Interviewer: The target is the toxin HicA from Coriobacteriia, possibly a single domain of it.

Target sequence: MVKRREVIDCLRRAGLHPTGGTNHEHWTDGTHFTQVPRHREISNQLFARIKRQAGITDETRDDEHVLHG

Starting minibinder: SKAEKRKMIRQPAKVALELAKGEREFPVTREVIKAVEGGTLTIRVAKILIKKTKAAIKSAKKAGKPQETIDELEAILDLLELILKLKIELAN

Predicted starting complex, target first:
Amino acid sequence: MVKRREVIDCLRRAGLHPTGGTNHEHWTDGTHFTQVPRHREISNQLFARIKRQAGITDETRDDEHVLHG
Amino acid sequence: SKAEKRKMIRQPAKVALELAKGEREFPVTREVIKAVEGGTLTIRVAKILIKKTKAAIKSAKKAGKPQETIDELEAILDLLELILKLKIELAN
Repeated sequence: MVKRREVIDCLRRAGLHPTGGTNHEHWTDGTHFTQVPRHREISNQLFARIKRQAGITDETRDDEHVLHG
Repeated sequence: SKAEKRKMIRQPAKVALELAKGEREFPVTREVIKAVEGGTLTIRVAKILIKKTKAAIKSAKKAGKPQETIDELEAILDLLELILKLKIELAN
């Protein structure tokens, strides 16, 4: 499980913004689209789906994955 | 612009299709699959599916279905409502 805030921070760093939704909050950058549940905690499986829908990939992400010994 | 709004419909429709495929036990989600895959998700069809999805949510809650199921149906409802709004804006 991850906190909803961590999911939101991830989306904002990727350039997405909230754009409505009643039961779930909708997020977009004009090209990608995803929904974030309003629950405090979000499963790792759902977080992975949100990232895929948002166009977030590991190749442009934090240095830890690129800094191999 | 109208080209941007047409693009903005494609992603919610794709997400709705993906979610509906995960909840095939409901007649309404099978109708969503058919409409999206068949390219027949018109304003009229979207209005019908919204009503049917609201009814399915109400029935699923009464039947004590898992929260995950309710969440997915509500996600589909939100997407259908967004798609309807965008299609109406395109028509005006």

Designer: The structures and the direction of each binding change are computed predictions, with no measurement to confirm them.

Interviewer: What does L77Q do in the binder's fourth helix?

Designer: It is predicted to impair binding. Leucine only grazes the target's N23, whereas glutamine hydrogen-bonds to it. The binder's E74 and E81 also gain hydrogen bonds to that target loop, while its A75 loses contact with the target's H24. The contacts don't explain the setback, though exposed hydrogen bonds often earn little because they replace bonds to water. The starting design remains the running best.

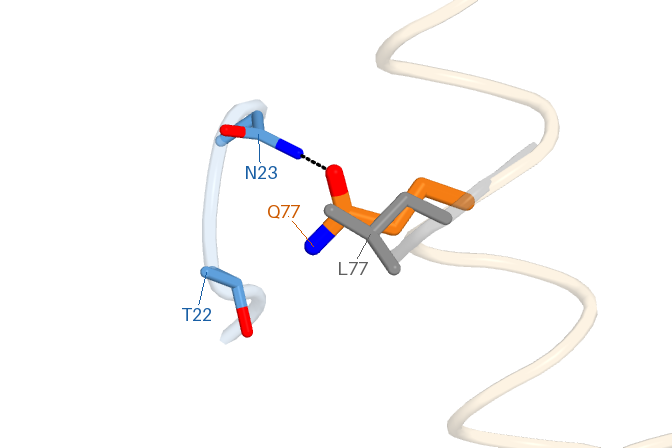
L77Q near the target's T22 and N23, with the old side chain in gray, the new one in orange and target residues in blue. Throughout, dashed lines are the polar contacts of just the one model drawn; the discussion ignores those that don't recur across predictions.

Interviewer: And E72G, in the same helix?

Designer: The prediction is impaired binding. The binder's E72 forms a salt bridge with the target's R49, and the glycine mutant cannot be placed reliably on the target. Glycine removes the negative charge and tends to loosen a helix, so either effect could be responsible.

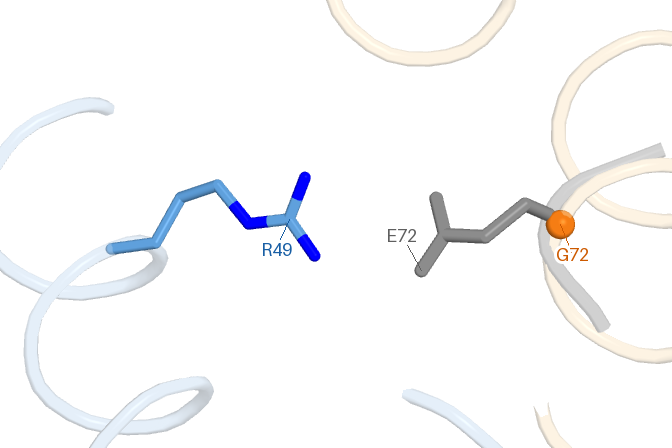
E72G with the target's R49.

Interviewer: What happens with L79Q?

Designer: Binding is predicted to be severely impaired. The binder's L79, also in helix 4, rests against F33 and Q35 on the target's strands. With glutamine there, the position of the binder becomes uncertain. I infer that covering the phenylalanine ring calls for a nonpolar side chain, since an amide would shed water with little in return.

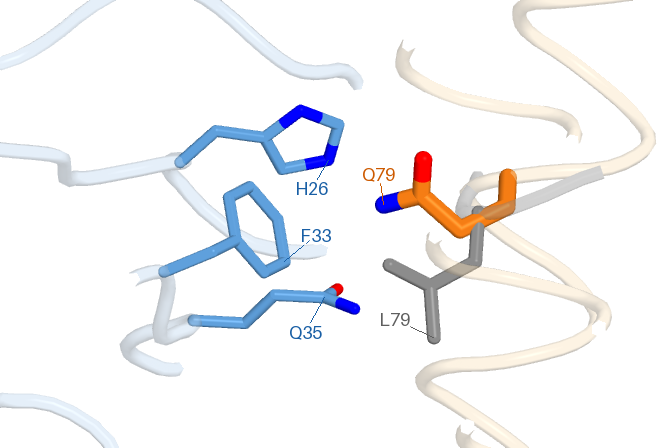
L79Q beside the target's H26, F33 and Q35.

Interviewer: How does the neighboring edit D78N fare?

Designer: It is predicted to impair binding sharply. The binder's D78 nestles against the target's T22 and N23, hydrogen-bonding to the backbone of N23 and H24 and to the N23 side chain. The mutant yields no dependable model of the complex. Asparagine is nearly the same shape, but it drops the charge and swaps an accepting oxygen for a donor group, which probably suits the loop's backbone NH groups poorly.

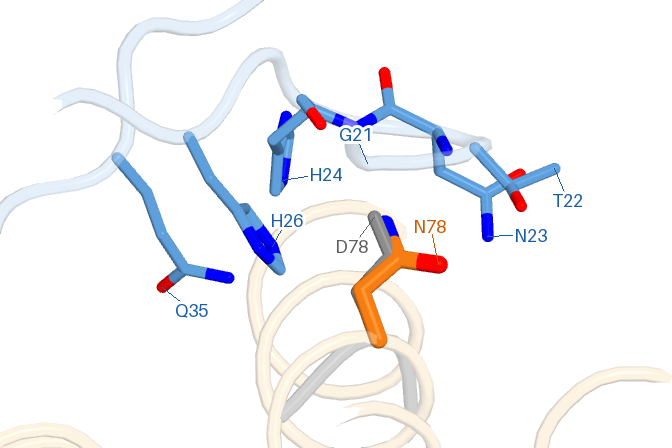
D78N, overlaid on the earlier design's pose, with the target's G21 to H24, H26 and Q35.

Interviewer: What about serine there, D78S?

Designer: Impaired binding is predicted again, though less severely than with asparagine. Serine hydrogen-bonds to the target's H26 in place of aspartate's network with the loop. The binder's D71 also lets go of the target's H24, and its E74 of N23. A small hydroxyl seems to offer only partial compensation, so D78 stays.

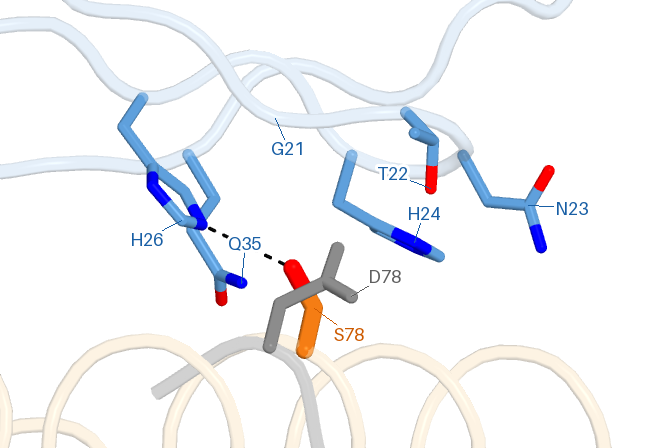
D78S among the target's G21 to H24, H26 and Q35.

Interviewer: Back at binder position 77, what does L77M do?

Designer: It is predicted to leave binding about the same. Methionine, like leucine, only brushes the target's N23, and the binder's D71 loses some contact with H24 at no evident cost. Set beside the glutamine mutant, this suggests a mild preference for nonpolar character at this edge of the interface. Leucine is retained.

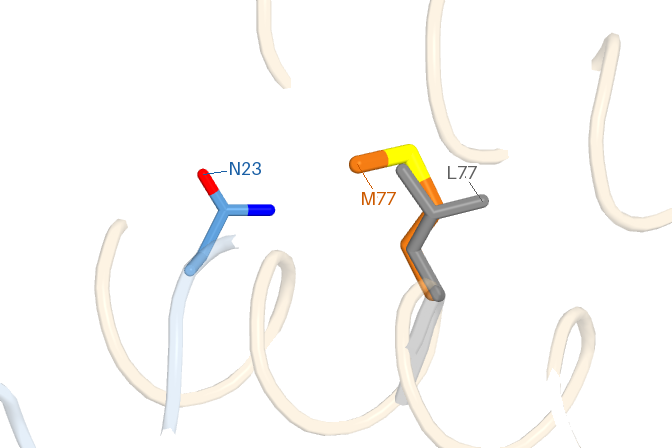
L77M next to the target's N23.

Interviewer: What comes of T53V, in the binder's third helix?

Designer: This edit is predicted to improve binding, and the mutant becomes the running best. Neither threonine nor valine makes lasting contact with the target, so the interface offers no explanation. Replacing a hydroxyl with a methyl group might steady the binder's own helical bundle, but that is conjecture.

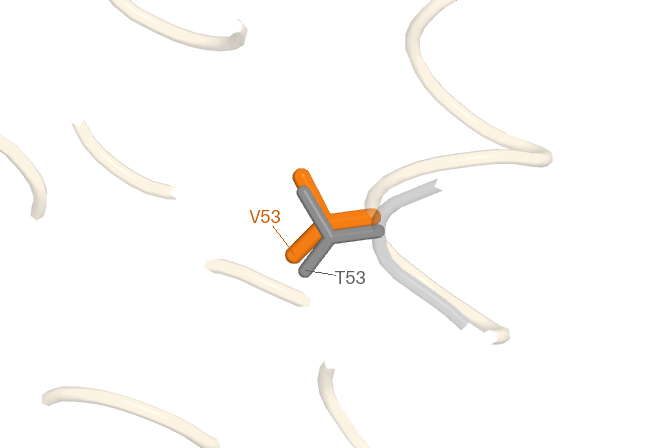
T53V, with no target residue near enough to draw.

Interviewer: With V53 in place, what is the effect of L82Q?

Designer: It is predicted to impair binding heavily. The binder's L82, in helix 4, lies against the target's H26 and F33. Glutamine still touches both and adds a hydrogen bond to H26, while the binder's A75 loses its backbone hydrogen bond to H24. As at position 79, the likely trouble is a polar amide where the target's aromatic surface is better covered by hydrocarbon.

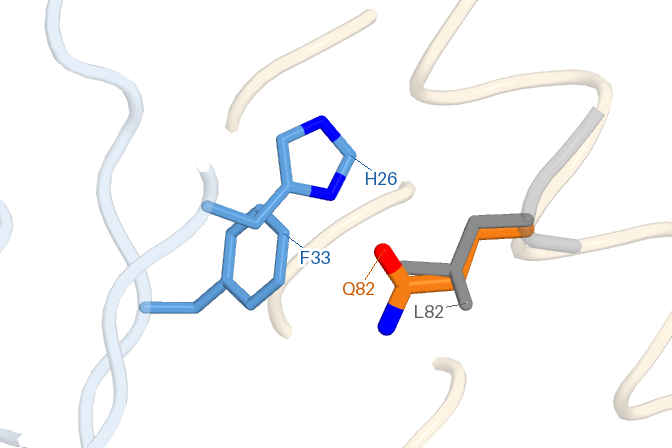
L82Q with the target's H26 and F33.

Interviewer: And A75V?

Designer: A large impairment of binding is predicted. The binder's A75 sits against the target's H24, close enough for backbone hydrogen bonding with H24 and Q35. No trustworthy arrangement of the two proteins emerges with valine. Helix 4 approaches the target closely here, so a branched side chain probably lacks room.

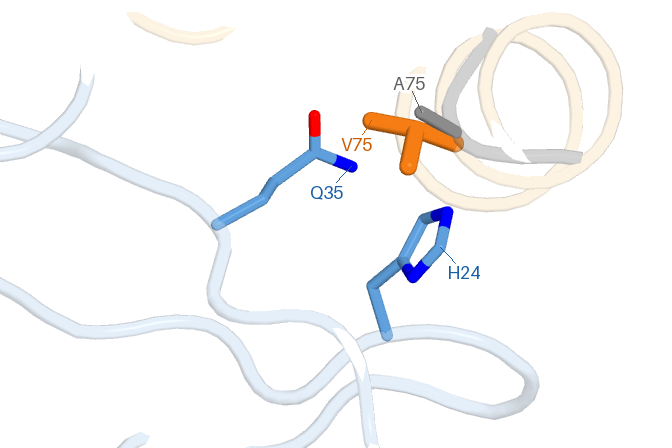
A75V, superimposed on the earlier design's pose, with the target's H24 and Q35.

Interviewer: Over in the binder's first helix, how does Q11Y do?

Designer: This mutant is predicted to impair binding greatly. Glutamine touches the target's F33, and tyrosine keeps that contact while also reaching T31. The contacts alone don't account for the loss. The large, rigid ring may be awkward to accommodate beside this target loop, so Q11 stays in the running best.

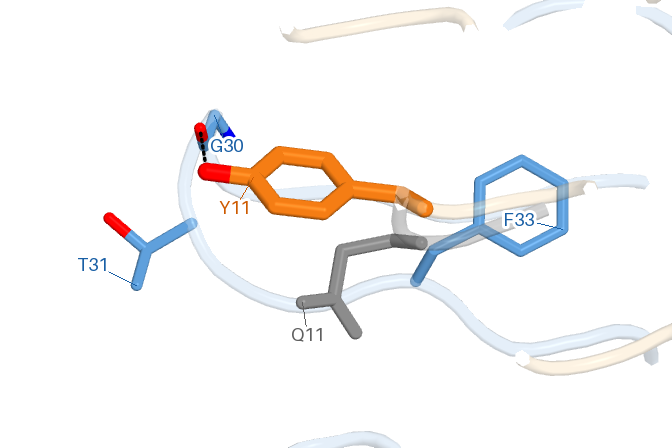
Q11Y near the target's G30, T31 and F33.

Interviewer: What does A75K give?

Designer: Strongly impaired binding is the prediction. Alanine fits snugly by the target's H24 and Q35, but with lysine the modelled complex is unreliable. Valine is short and nonpolar, lysine long and charged, and both fare badly. What they share is greater bulk than alanine, which supports the idea that space is tight.

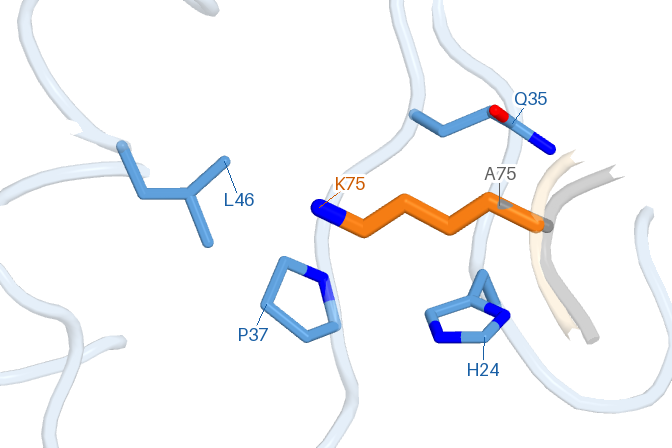
A75K with the target's H24, Q35, P37 and L46.

Interviewer: What about L79I?

Designer: It is predicted to improve binding, so it joins V53 in the running best. Isoleucine covers the target's F33 and Q35, as leucine does. Around it, the binder's V15 comes into contact with F33, while its Q11 eases away from that ring and its A75 from H24. Unlike glutamine, isoleucine keeps the site nonpolar, and its different branching may let helices 1 and 4 settle around F33 more comfortably.

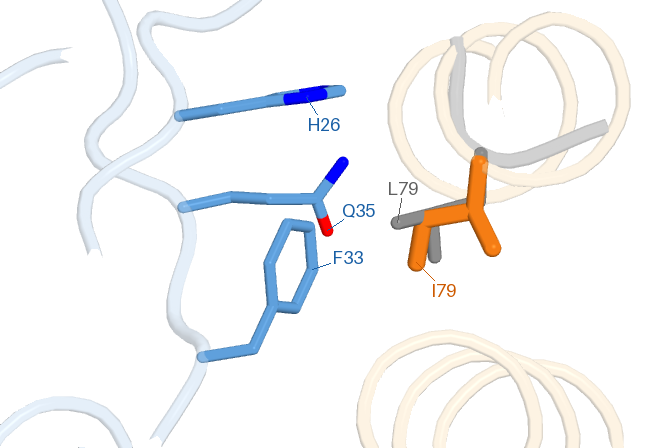
L79I beside the target's H26, F33 and Q35.

Interviewer: On that background, how does Q11L turn out?

Designer: The prediction is improved binding, and L11 is carried forward. In the running best, the binder's Q11 only skims the target's T31 and F33. Leucine makes fuller contact with T31 and H32, and the binder's M8 now meets F33. A medium-sized aliphatic side chain seems to suit this spot better than an amide or a bulky ring, although the tyrosine comparison comes from before L79I.

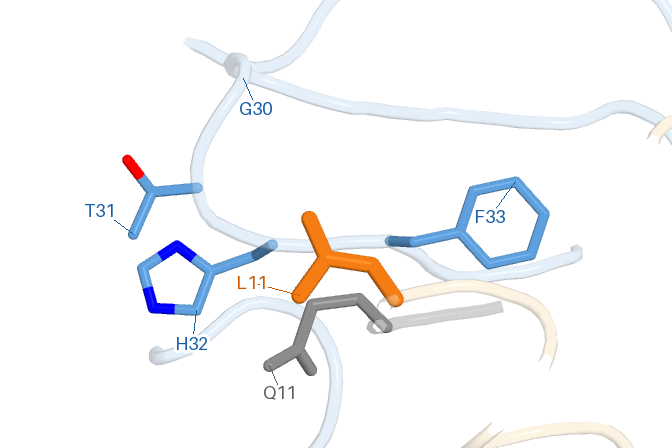
Q11L with the target's G30, T31, H32 and F33.

Interviewer: And R44K, in binder helix 3?

Designer: Binding is predicted to be essentially unchanged. Neither side chain engages the target in any sustained way, and both carry a positive charge, so a neutral result is plausible. The running best keeps R44.

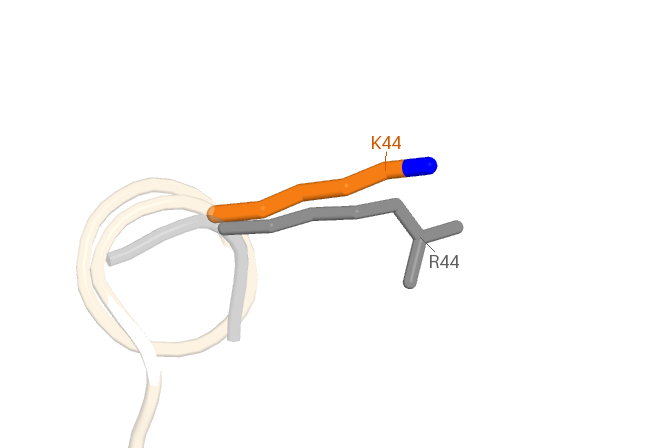
R44K, which has no target residue close enough to show.

Interviewer: What happens with D78M?

Designer: It is predicted to impair binding drastically. The binder's aspartate hydrogen-bonds to the target's N23 and H24, and with methionine there is no convincing placement of the binder. A long nonpolar side chain cannot reproduce that network. Asparagine, serine and methionine all fall short, which points to a need for the compact carboxylate itself.

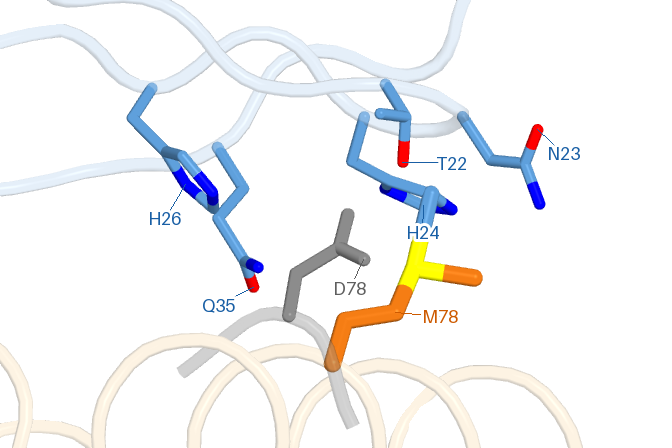
D78M among the target's T22, N23, H24, H26 and Q35.

Interviewer: What does P12V do in binder helix 1?

Designer: Valine is predicted to improve binding, making this mutant the running best. Both proline and valine touch the target's F33. The binder's L11 now reaches that ring as M8 leaves it, and its E74 gains contact with H24. Meanwhile its V15 parts from the target's Q53, and its L82 from H26. Valine restores the backbone NH that proline lacks, so a more regular helix may help, as may a better fit around F33.

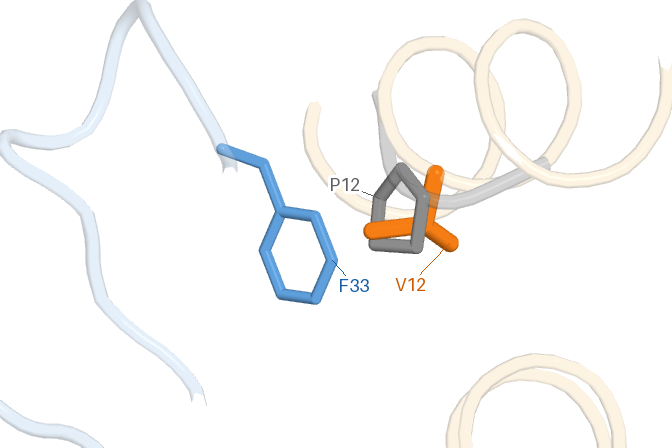
P12V against the target's F33.

Interviewer: Which design is best overall?

Designer: The one carrying Q11L+P12V+T53V+L79I, which is predicted to improve binding greatly over the start and has a confidently modelled interface.

Final sequence: SKAEKRKMIRLVAKVALELAKGEREFPVTREVIKAVEGGTLTIRVAKILIKKVKAAIKSAKKAGKPQETIDELEAILDILELILKLKIELAN

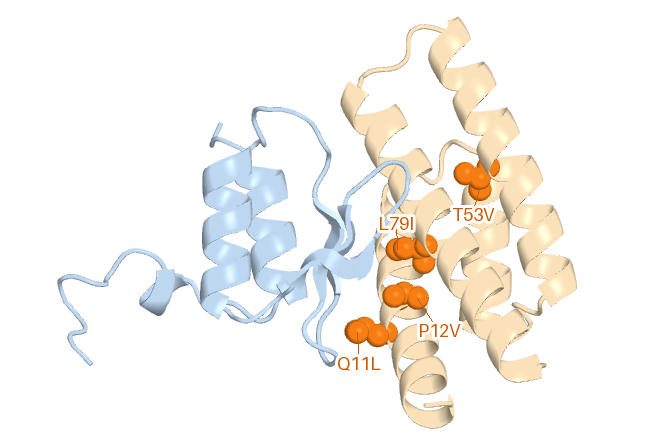
The whole final complex, with the target in pale blue, the binder in pale orange and side chains that differ from the start as orange spheres.

Interviewer: What does this target want from a binder?

Designer: The predictions favor an aliphatic cluster around the target's F33, supplied by the binder's L11, V12 and V15 in helix 1 and I79 and L82 in helix 4. They also favor aspartate at binder position 78 to hydrogen-bond with the target's N23 and H24, and a small alanine at 75 beside Q35.

At the margins, the binder's E72 pairs with the target's R49 and appears worth keeping. Its E18 pairs with R52 and its D71 engages H24 and H39, though no mutant probes those positions. Away from the interface, valine is favored at binder position 53.

The predictions argue against glutamine at binder positions 77, 79 or 82, tyrosine at 11, glycine at 72, extra bulk at 75 and replacing D78. An added hydrogen bond or contact is no guarantee of better predicted binding here; what seems to count is nonpolar cover of the right size over F33 and a carboxylate facing the target's loop.